The target is a bacterial HTH cro/C1-type domain-containing protein.

Target sequence: MTLLREAIGERLRRTRTSQRRTLREVSRVARVSLGYLSEVERGRKEPSSELLGSICVALDLPLDELLRRVADDLGPVYIPDVPDTLAAELVAA

Starting nanobody binder, numbered sequentially along its chain: QLQLVESGGGLVQAGGSMRLSCAASRNIGDYNMGWHRQAPGKQRELVAKIVGNYVVYADSVKGRFTISRDNTKNTVYLQMNSLKVEDTAVYYCAAKEFGTSKEYWGQGTQVTVSS

Backbone model:
Amino acid sequence: MTLLREAIGERLRRTRTSQRRTLREVSRVARVSLGYLSEVERGRKEPSSELLGSICVALDLPLDELLRRVADDLGPVYIPDVPDTLAAELVAA
Amino acid sequence: QLQLVESGGGLVQAGGSMRLSCAASRNIGDYNMGWHRQAPGKQRELVAKIVGNYVVYADSVKGRFTISRDNTKNTVYLQMNSLKVEDTAVYYCAAKEFGTSKEYWGQGTQVTVSS
């Protein structure tokens, strides 16, 4: 099962590389360290809403559009019994 | 193809205000709308842009300029207050496809700030 942070990170990476921009370039615009952005793209860190918003602005990708694309990437989501979590917000039909 | 037409430019005295408009030929809700400017002999620079619910301003215009949009009119505005002579430039409306480098540009409107 793919973690949400991994799906977000991969979509951010794909978006950045499709624009032919480097980690250094995007991290500078987003005002985050290069190492931090790398960890986010690899799904090893979960950015705050504020930092995710800054990365989205740097990529010219509205946050709601990012979330829509992440939901498509995840596809149908298995939700274990009794979770009060973000996964319930991403259930696909 | 998206068409953008700027209006509202002209001559204004330093310290004055002016509002630019950008009319789009299609629904602007699918684009990151923004304003750029190009002063004589200089490269075009970002002035302001909207990316979803976020707004970005160049440092030189923060607190003086406000970008806004009216999706029902497919129009983007730039309210410019406390104008300075260095704000003199051709102002261009821009639309960028989400998460890409693909852009559409208007023909520009001249803003001249006199001392």

All the structures and binding outcomes here are computed predictions, not measurements.

The first mutant makes two edits in the binder's CDR3 loop, Glu97His and Thr100Asn. Glu97 only grazes the target's Asp60, and Thr100 lies at the edge of the target's Gln19. For this variant, predicted binding deteriorates sharply. It has no reliable placement on the target, and such faint original contacts do not explain why. The starting design stays.

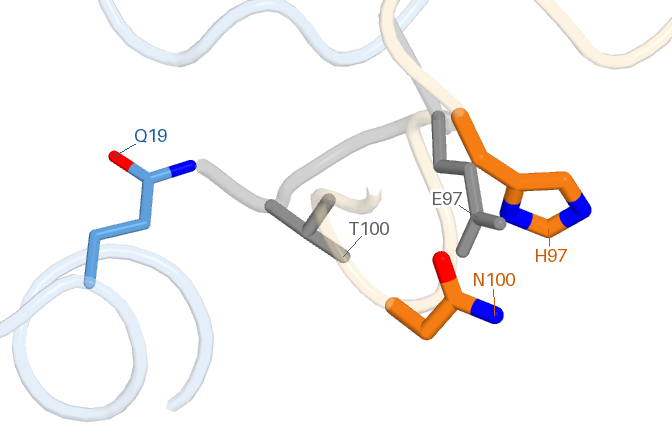
Thr100Asn and Glu97His are overlaid on the earlier pose near target Gln19, with old side chains in gray, new ones in orange and target residues in blue. Dashes in these pictures mark polar contacts in a single prediction; the discussion ignores those that don't recur across predictions.

Next come Asn53Asp and Tyr54Leu in CDR2, with Lys96Arg in CDR3. Asn53 has no lasting partner, Tyr54 rests against Gly53 and Val57 on a target helix, and Lys96 forms a salt bridge with target Asp60. The predicted verdict on binding: much worse. No convincing complex forms, and the edits are dropped. Added negative charge may be unwelcome near this acidic patch, though any of the three could be responsible.

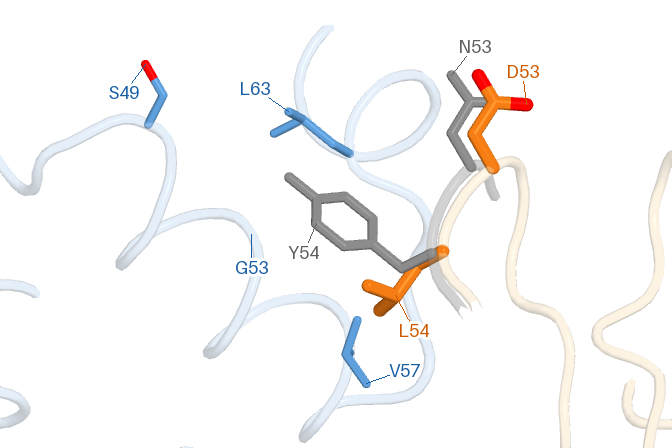
Tyr54Leu and Asn53Asp are overlaid on the earlier pose, with target Gly53 and Val57.

Asn32Gln in CDR1 is combined with Lys49Tyr and Gly52Tyr in CDR2. Asn32 hydrogen-bonds to the backbone of target Asp60, Lys49 pairs with that residue's charge, and Gly52 brushes target Pro62. Next to the best design so far, this mutant is predicted to bind worse. Its position is uncertain. Tyrosine cannot replace a salt bridge, and two new rings may crowd the interface.

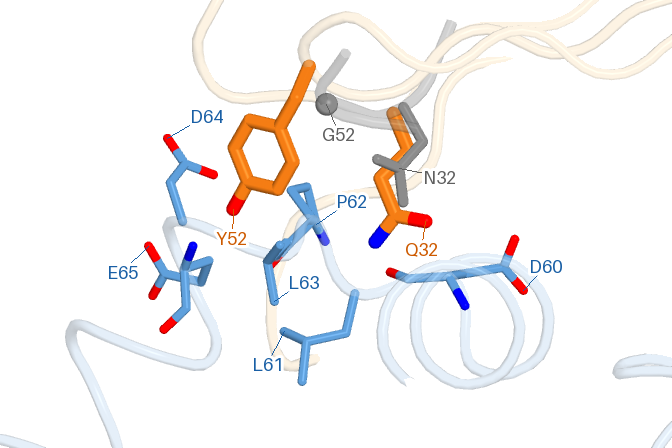
Gly52Tyr and Asn32Gln are shown on the earlier pose, beside the target stretch from Asp60 to Glu65.

Phe98Arg is a single edit in CDR3, where the phenylalanine lies against the target's Pro62 and Glu65. With arginine there, binding is expected to weaken greatly. No dependable pose emerges. A positive charge near a glutamate looks attractive on paper, but this spot probably depends more on a nonpolar ring covering the proline.

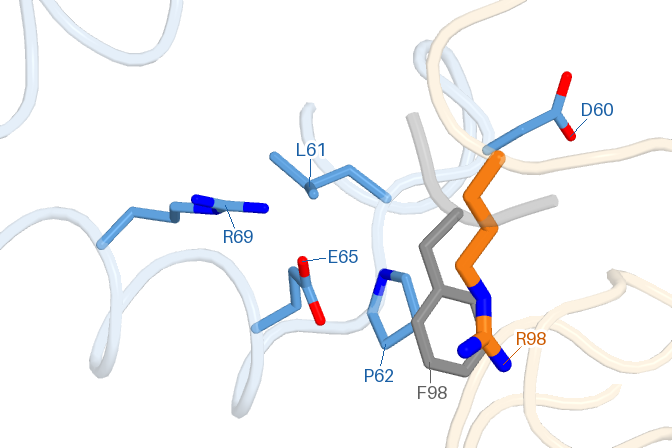
Phe98Arg is shown with target Pro62, Glu65 and Arg69.

Asn32His, Lys49Glu and Glu97Trp all change neighbors of target Asp60. Asn32 bonds to its backbone, Lys49 makes a salt bridge to it, and Glu97 just reaches it. The computed verdict: far weaker binding. The mutant finds no clear seat. Charge reversal at binder position 49 is a natural suspect, since it would turn attraction into repulsion, but its effect is not isolated.

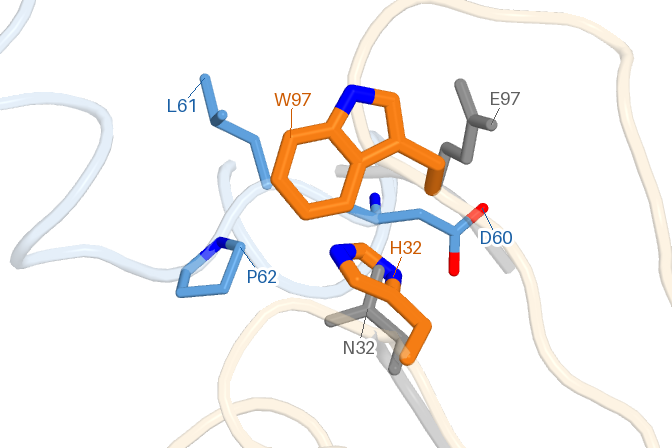
Asn32His and Glu97Trp are overlaid on the earlier pose, with target Asp60, Leu61 and Pro62.

Glu97Arg and Thr100Ser revisit the two CDR3 residues that skim the target's Asp60 and Gln19, respectively. Compared with the best design so far, still the starting one, this variant binds much worse in the prediction. There is no trustworthy pose to explain the loss. One possibility is that Glu97 helps shape its own loop.

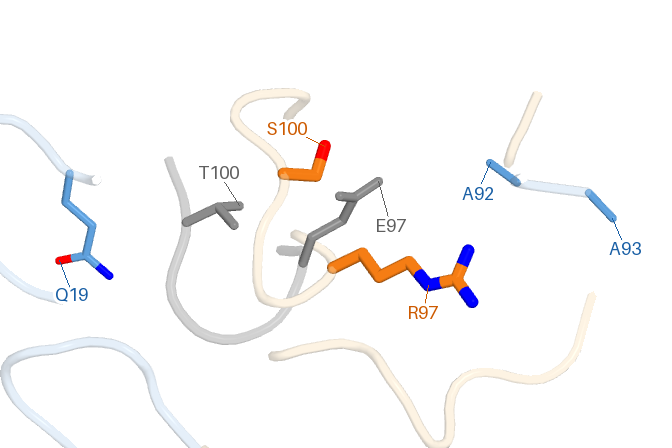
Glu97Arg and Thr100Ser are shown with target Gln19, Ala92 and Ala93.

Another mutant joins Tyr54Leu with Thr100Ser and Ser101Leu. Tyr54 covers target Gly53 and Val57, while the other two make only glancing contact with target Gln19. Modelled binding deteriorates badly, leaving the arrangement of the two proteins unresolved. Leucine may fit the helix poorly, lacking tyrosine's reach and polar tip, although both mutants carrying it also have other edits.

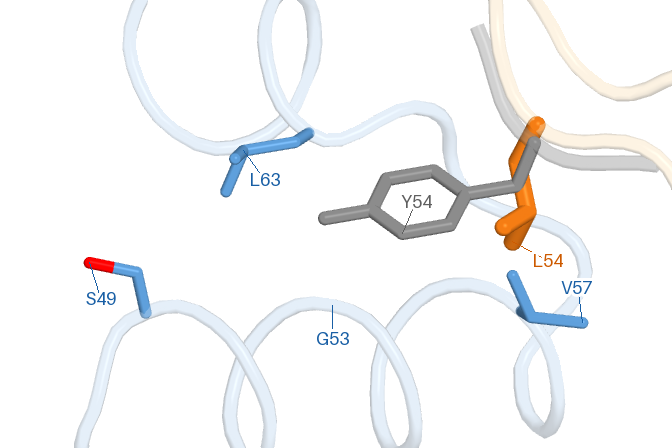
Tyr54Leu is shown on the earlier pose, with target Ser49, Gly53, Val57 and Leu63.

Val51Gly, Gly52Phe and Thr100Val come together. In CDR2, Val51 nestles among the target's Val57, Asp60 and Pro62, whereas Gly52 and Thr100 lightly touch target Pro62 and Gln19. The verdict on predicted binding: much worse. The binder cannot be placed with confidence. Glycine removes the valine's nonpolar surface, and a ring next door probably cannot stand in for it.

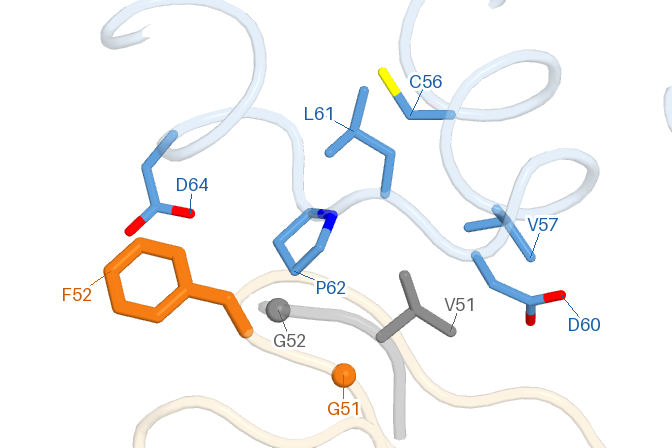
Val51Gly and Gly52Phe are overlaid on the earlier pose, with target Val57, Asp60 and Pro62.

Asn32Ser, on its own, shortens the CDR1 side chain that hydrogen-bonds to the backbone of target Asp60. Next to the best design so far, this variant is predicted to bind better. Ser32 both hydrogen-bonds to that aspartate and sits snugly against it. Elsewhere, binder Lys49 gains a hydrogen bond to the backbone of target Val57 and binder Ser101 settles against target Gln19, while binder Phe98 loses its contact with target Glu65. A smaller polar residue may let the target loop come closer. This mutant becomes the best design so far.

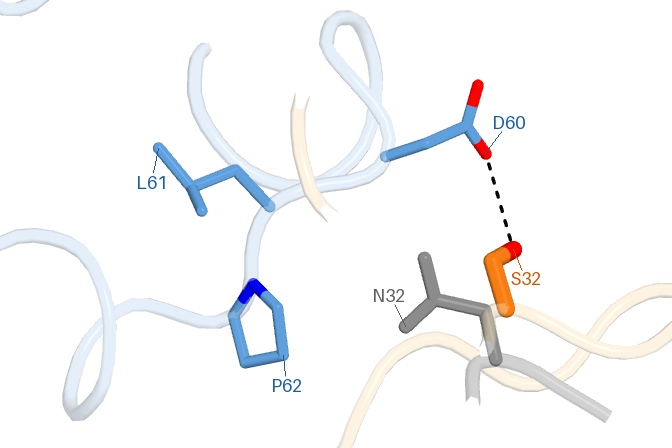
Asn32Ser is shown with target Asp60, Leu61 and Pro62.

On that background come Asp30Lys, Ser32Asn and Tyr54Gln. Asp30, in CDR1, has no consistent target contact, Ser32 holds target Asp60, and Tyr54 now leans on target Val57. For this mutant, predicted binding improves, and all three edits are carried forward.

The restored Asn32 bonds to the backbone of target Asp60 again, Gln54 keeps the contact with target Val57, and Lys30 finds no steady partner. Binder Phe98 regains target Glu65, while binder Val51 and Ser101 ease away from target Leu61 and Gln19. Since serine beat asparagine when tested alone, the gain plausibly comes from the other edits. Lys30 could suit an acidic site from a distance, or Gln54 could fit the helix better.

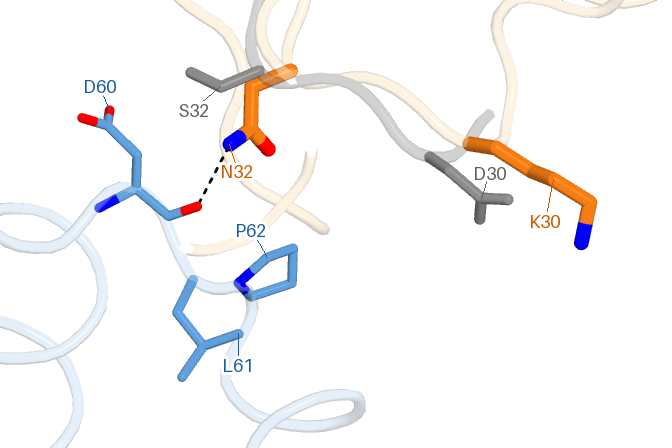
Ser32Asn and Asp30Lys are shown with target Asp60, Leu61 and Pro62.

The next edits are Lys49Glu, Val51Pro and Gly99Ala. Lys49 pairs with target Asp60, and Val51 fits against target Val57, Asp60 and Pro62. Gly99, in CDR3, uses its backbone to hydrogen-bond to target Gln19 and the backbone of target Asp60. The modelled verdict on binding: far worse. No credible pose remains. Each edit has a plausible cost, as glutamate repels aspartate, proline constrains the backbone and alanine needs more room than glycine.

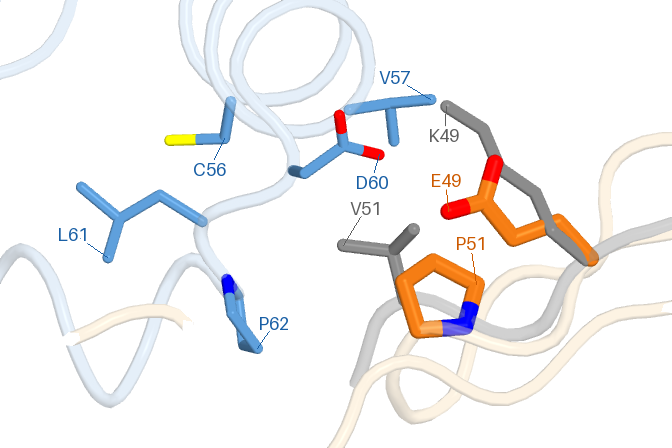
Val51Pro and Lys49Glu are overlaid on the earlier pose, with target Val57, Asp60 and Pro62.

Lys96Arg and Thr100Ser are both conservative CDR3 edits. Lys96 lies against target Asp60 in a salt bridge, and Thr100 grazes target Gln19. Against the best design so far, this variant is expected to bind better, and both edits are kept. Arg96 preserves the packing and the salt bridge, while Ser100 brushes target Gln19 and Leu59. Arginine's broad charged group may hold the aspartate more effectively, but the contacts change too little to credit either edit. Each appeared earlier in a losing mutant, so a poor combination does not rule out its parts.

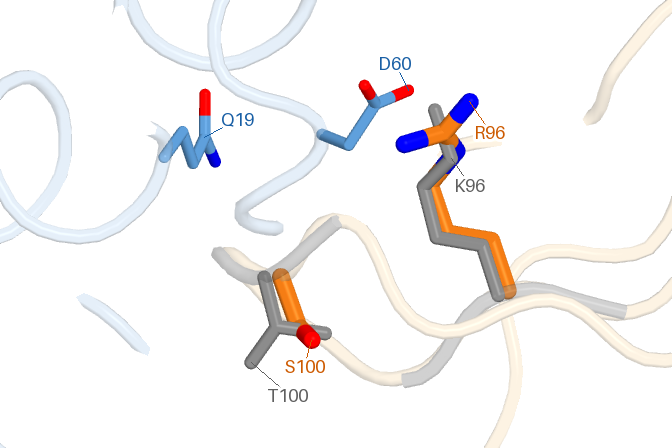
Lys96Arg and Thr100Ser are shown with target Gln19 and Asp60.

Lys49Val, Val51Ser and Phe98Tyr follow. Lys49 supplies a salt bridge to target Asp60, and Val51 meets target Val57, Asp60 and Pro62. Phe98 covers target Pro62 and Glu65, and its backbone now hydrogen-bonds to target Arg69. Predicted binding falls steeply, with no well-defined complex. Losing a charge pair while making two nonpolar contacts more polar is a likely cause, though tyrosine cannot be judged separately.

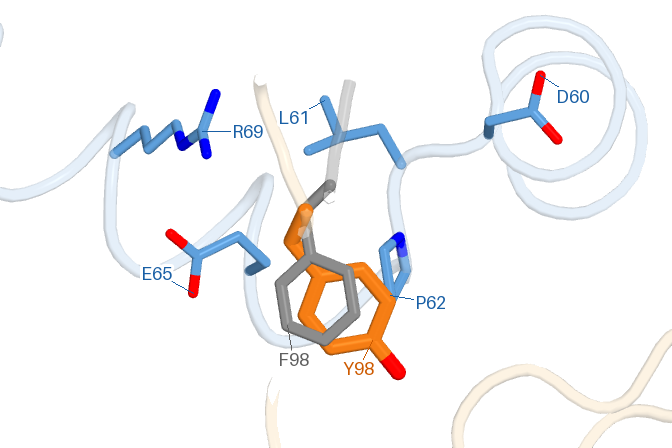
Phe98Tyr is shown on the earlier pose, with target Pro62, Glu65 and Arg69.

Arg96Lys and Ser100Thr restore two earlier residues, and Gly99Asn accompanies them. Arg96 pairs with target Asp60, Gly99 makes backbone hydrogen bonds to target Gln19 and Asp60, and Ser100 skims target Gln19 and Leu59. The computed verdict: much weaker binding. Asn99 bonds to target Arg69 instead, and Lys96 and Thr100 have no stable contacts, although binder Val51 picks up target Leu61. Lysine and threonine both reached the target when glycine lay between them, which suggests that the asparagine displaces the loop.

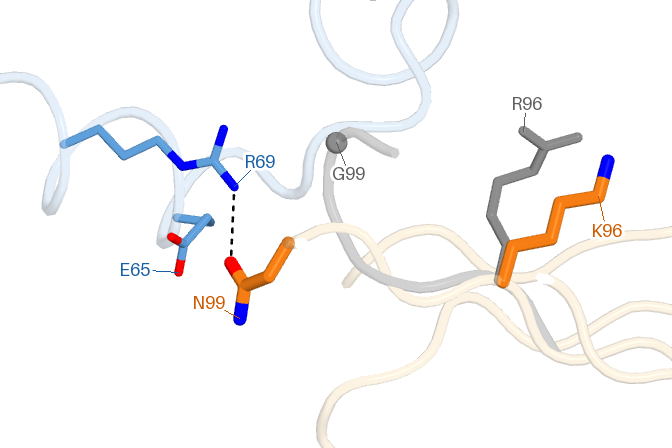
Gly99Asn and Arg96Lys are shown with target Glu65 and Arg69, the earlier binder overlaid on the new pose.

Asn32Leu puts a nonpolar side chain of similar size in place of the one bonding to the backbone of target Asp60. Next to the best design so far, this mutant is predicted to bind far worse. It has no reliable docking position. Asparagine and serine can both offer a side-chain hydrogen bond here and leucine cannot, which probably accounts for the difference.

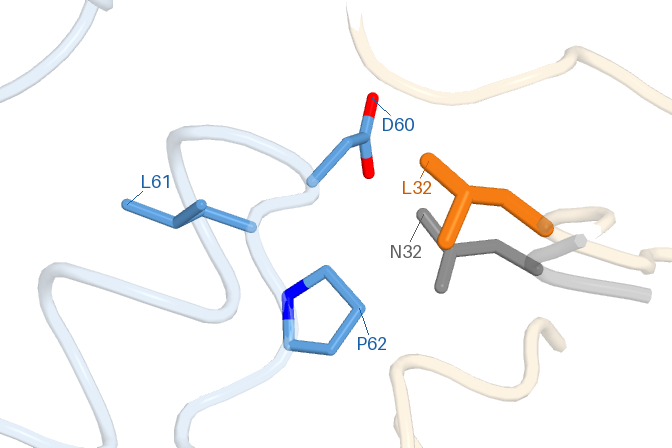
Asn32Leu is shown with target Asp60, Leu61 and Pro62.

Val51Met is paired with Ser101Gly. Val51 is tucked among target Val57, Asp60 and Pro62, while Ser101 only just meets target Gln19. For this variant, binding is expected to deteriorate greatly, and its placement is unclear. Methionine may be too long for the valine's niche, or glycine may loosen CDR3.

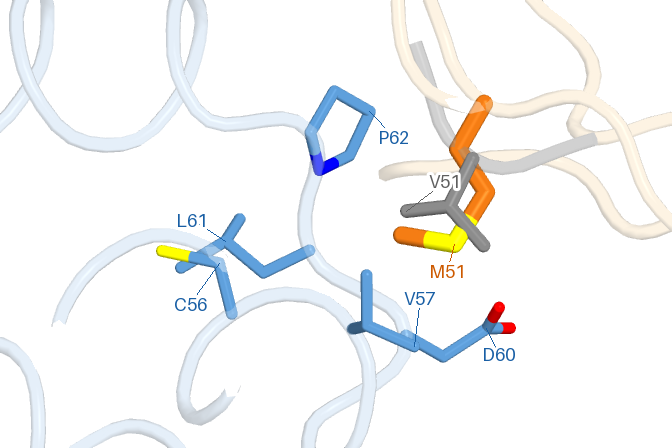
Val51Met is shown with target Val57, Asp60 and Pro62.

Gly52Leu and Phe98Leu change two neighbors of target Pro62. Gly52 grazes it, while Phe98 rests on it and on target Glu65, with a backbone bond to target Arg69. The predicted verdict on binding: much worse. The binder adopts a different pose, with Leu52 against target Val29 and Leu98 lacking any steady contact. Losing the ring, adding bulk in CDR2, or both may undermine the earlier fit.

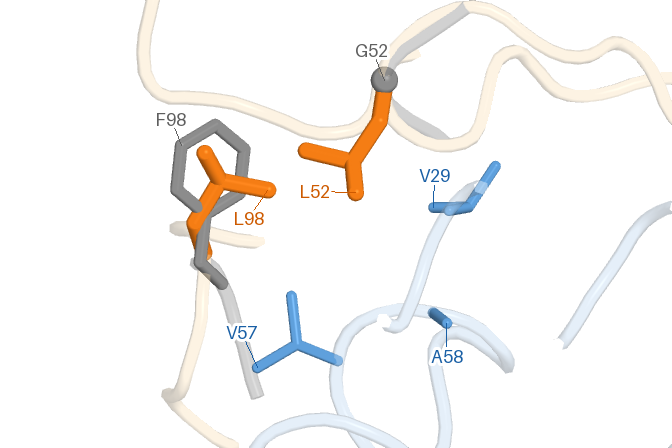
Phe98Leu and Gly52Leu are shown with target Val29, Val57 and Ala58, the earlier binder overlaid on the new pose.

The best design overall differs from the start by Asp30Lys, Tyr54Gln, Lys96Arg and Thr100Ser. It is predicted to bind far better than the starting design, with moderate confidence in the modelled interface.

Its sequence: QLQLVESGGGLVQAGGSMRLSCAASRNIGKYNMGWHRQAPGKQRELVAKIVGNQVVYADSVKGRFTISRDNTKNTVYLQMNSLKVEDTAVYYCAAREFGSSKEYWGQGTQVTVSS

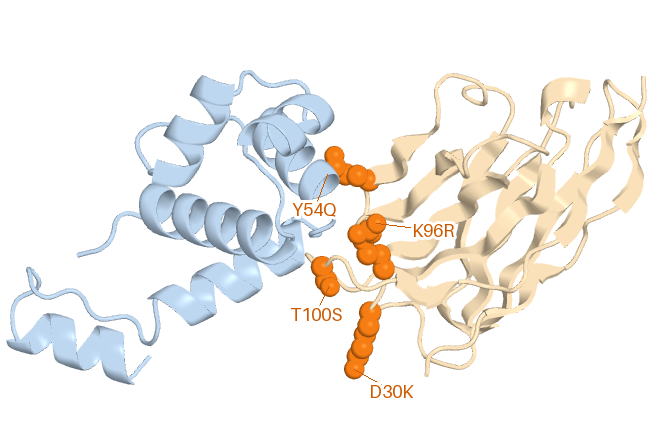
The whole final complex shows the target in pale blue and the binder in pale orange, with side chains that differ from the start as orange spheres.

The predictions favor a binder that surrounds the target's loop residue Asp60. Positive side chains at binder positions 49 and 96, here lysine and arginine, pair with its charge. A small polar residue at binder position 32, serine or asparagine, adds a hydrogen bond, and glycine at 99 lets the CDR3 backbone bond to both target Asp60 and Gln19.

Around that center, the favored binder keeps a compact valine at 51 against target Val57 and Pro62, and phenylalanine at 98 over target Pro62 and Glu65. Glutamine at binder position 54 lies on target Val57 and, in the best design, hydrogen-bonds to the backbone of target Gly53. Binder Lys30 and Ser100 belong to improved combinations, but their separate value is unknown.

The clearest things to avoid in the binder are leucine at 32 and arginine at 98, each predicted to be very costly alone. With less certainty, the combined edits also argue against removing or reversing the charge at 49, adding bulk at 52 or 99, and replacing Val51 or Glu97.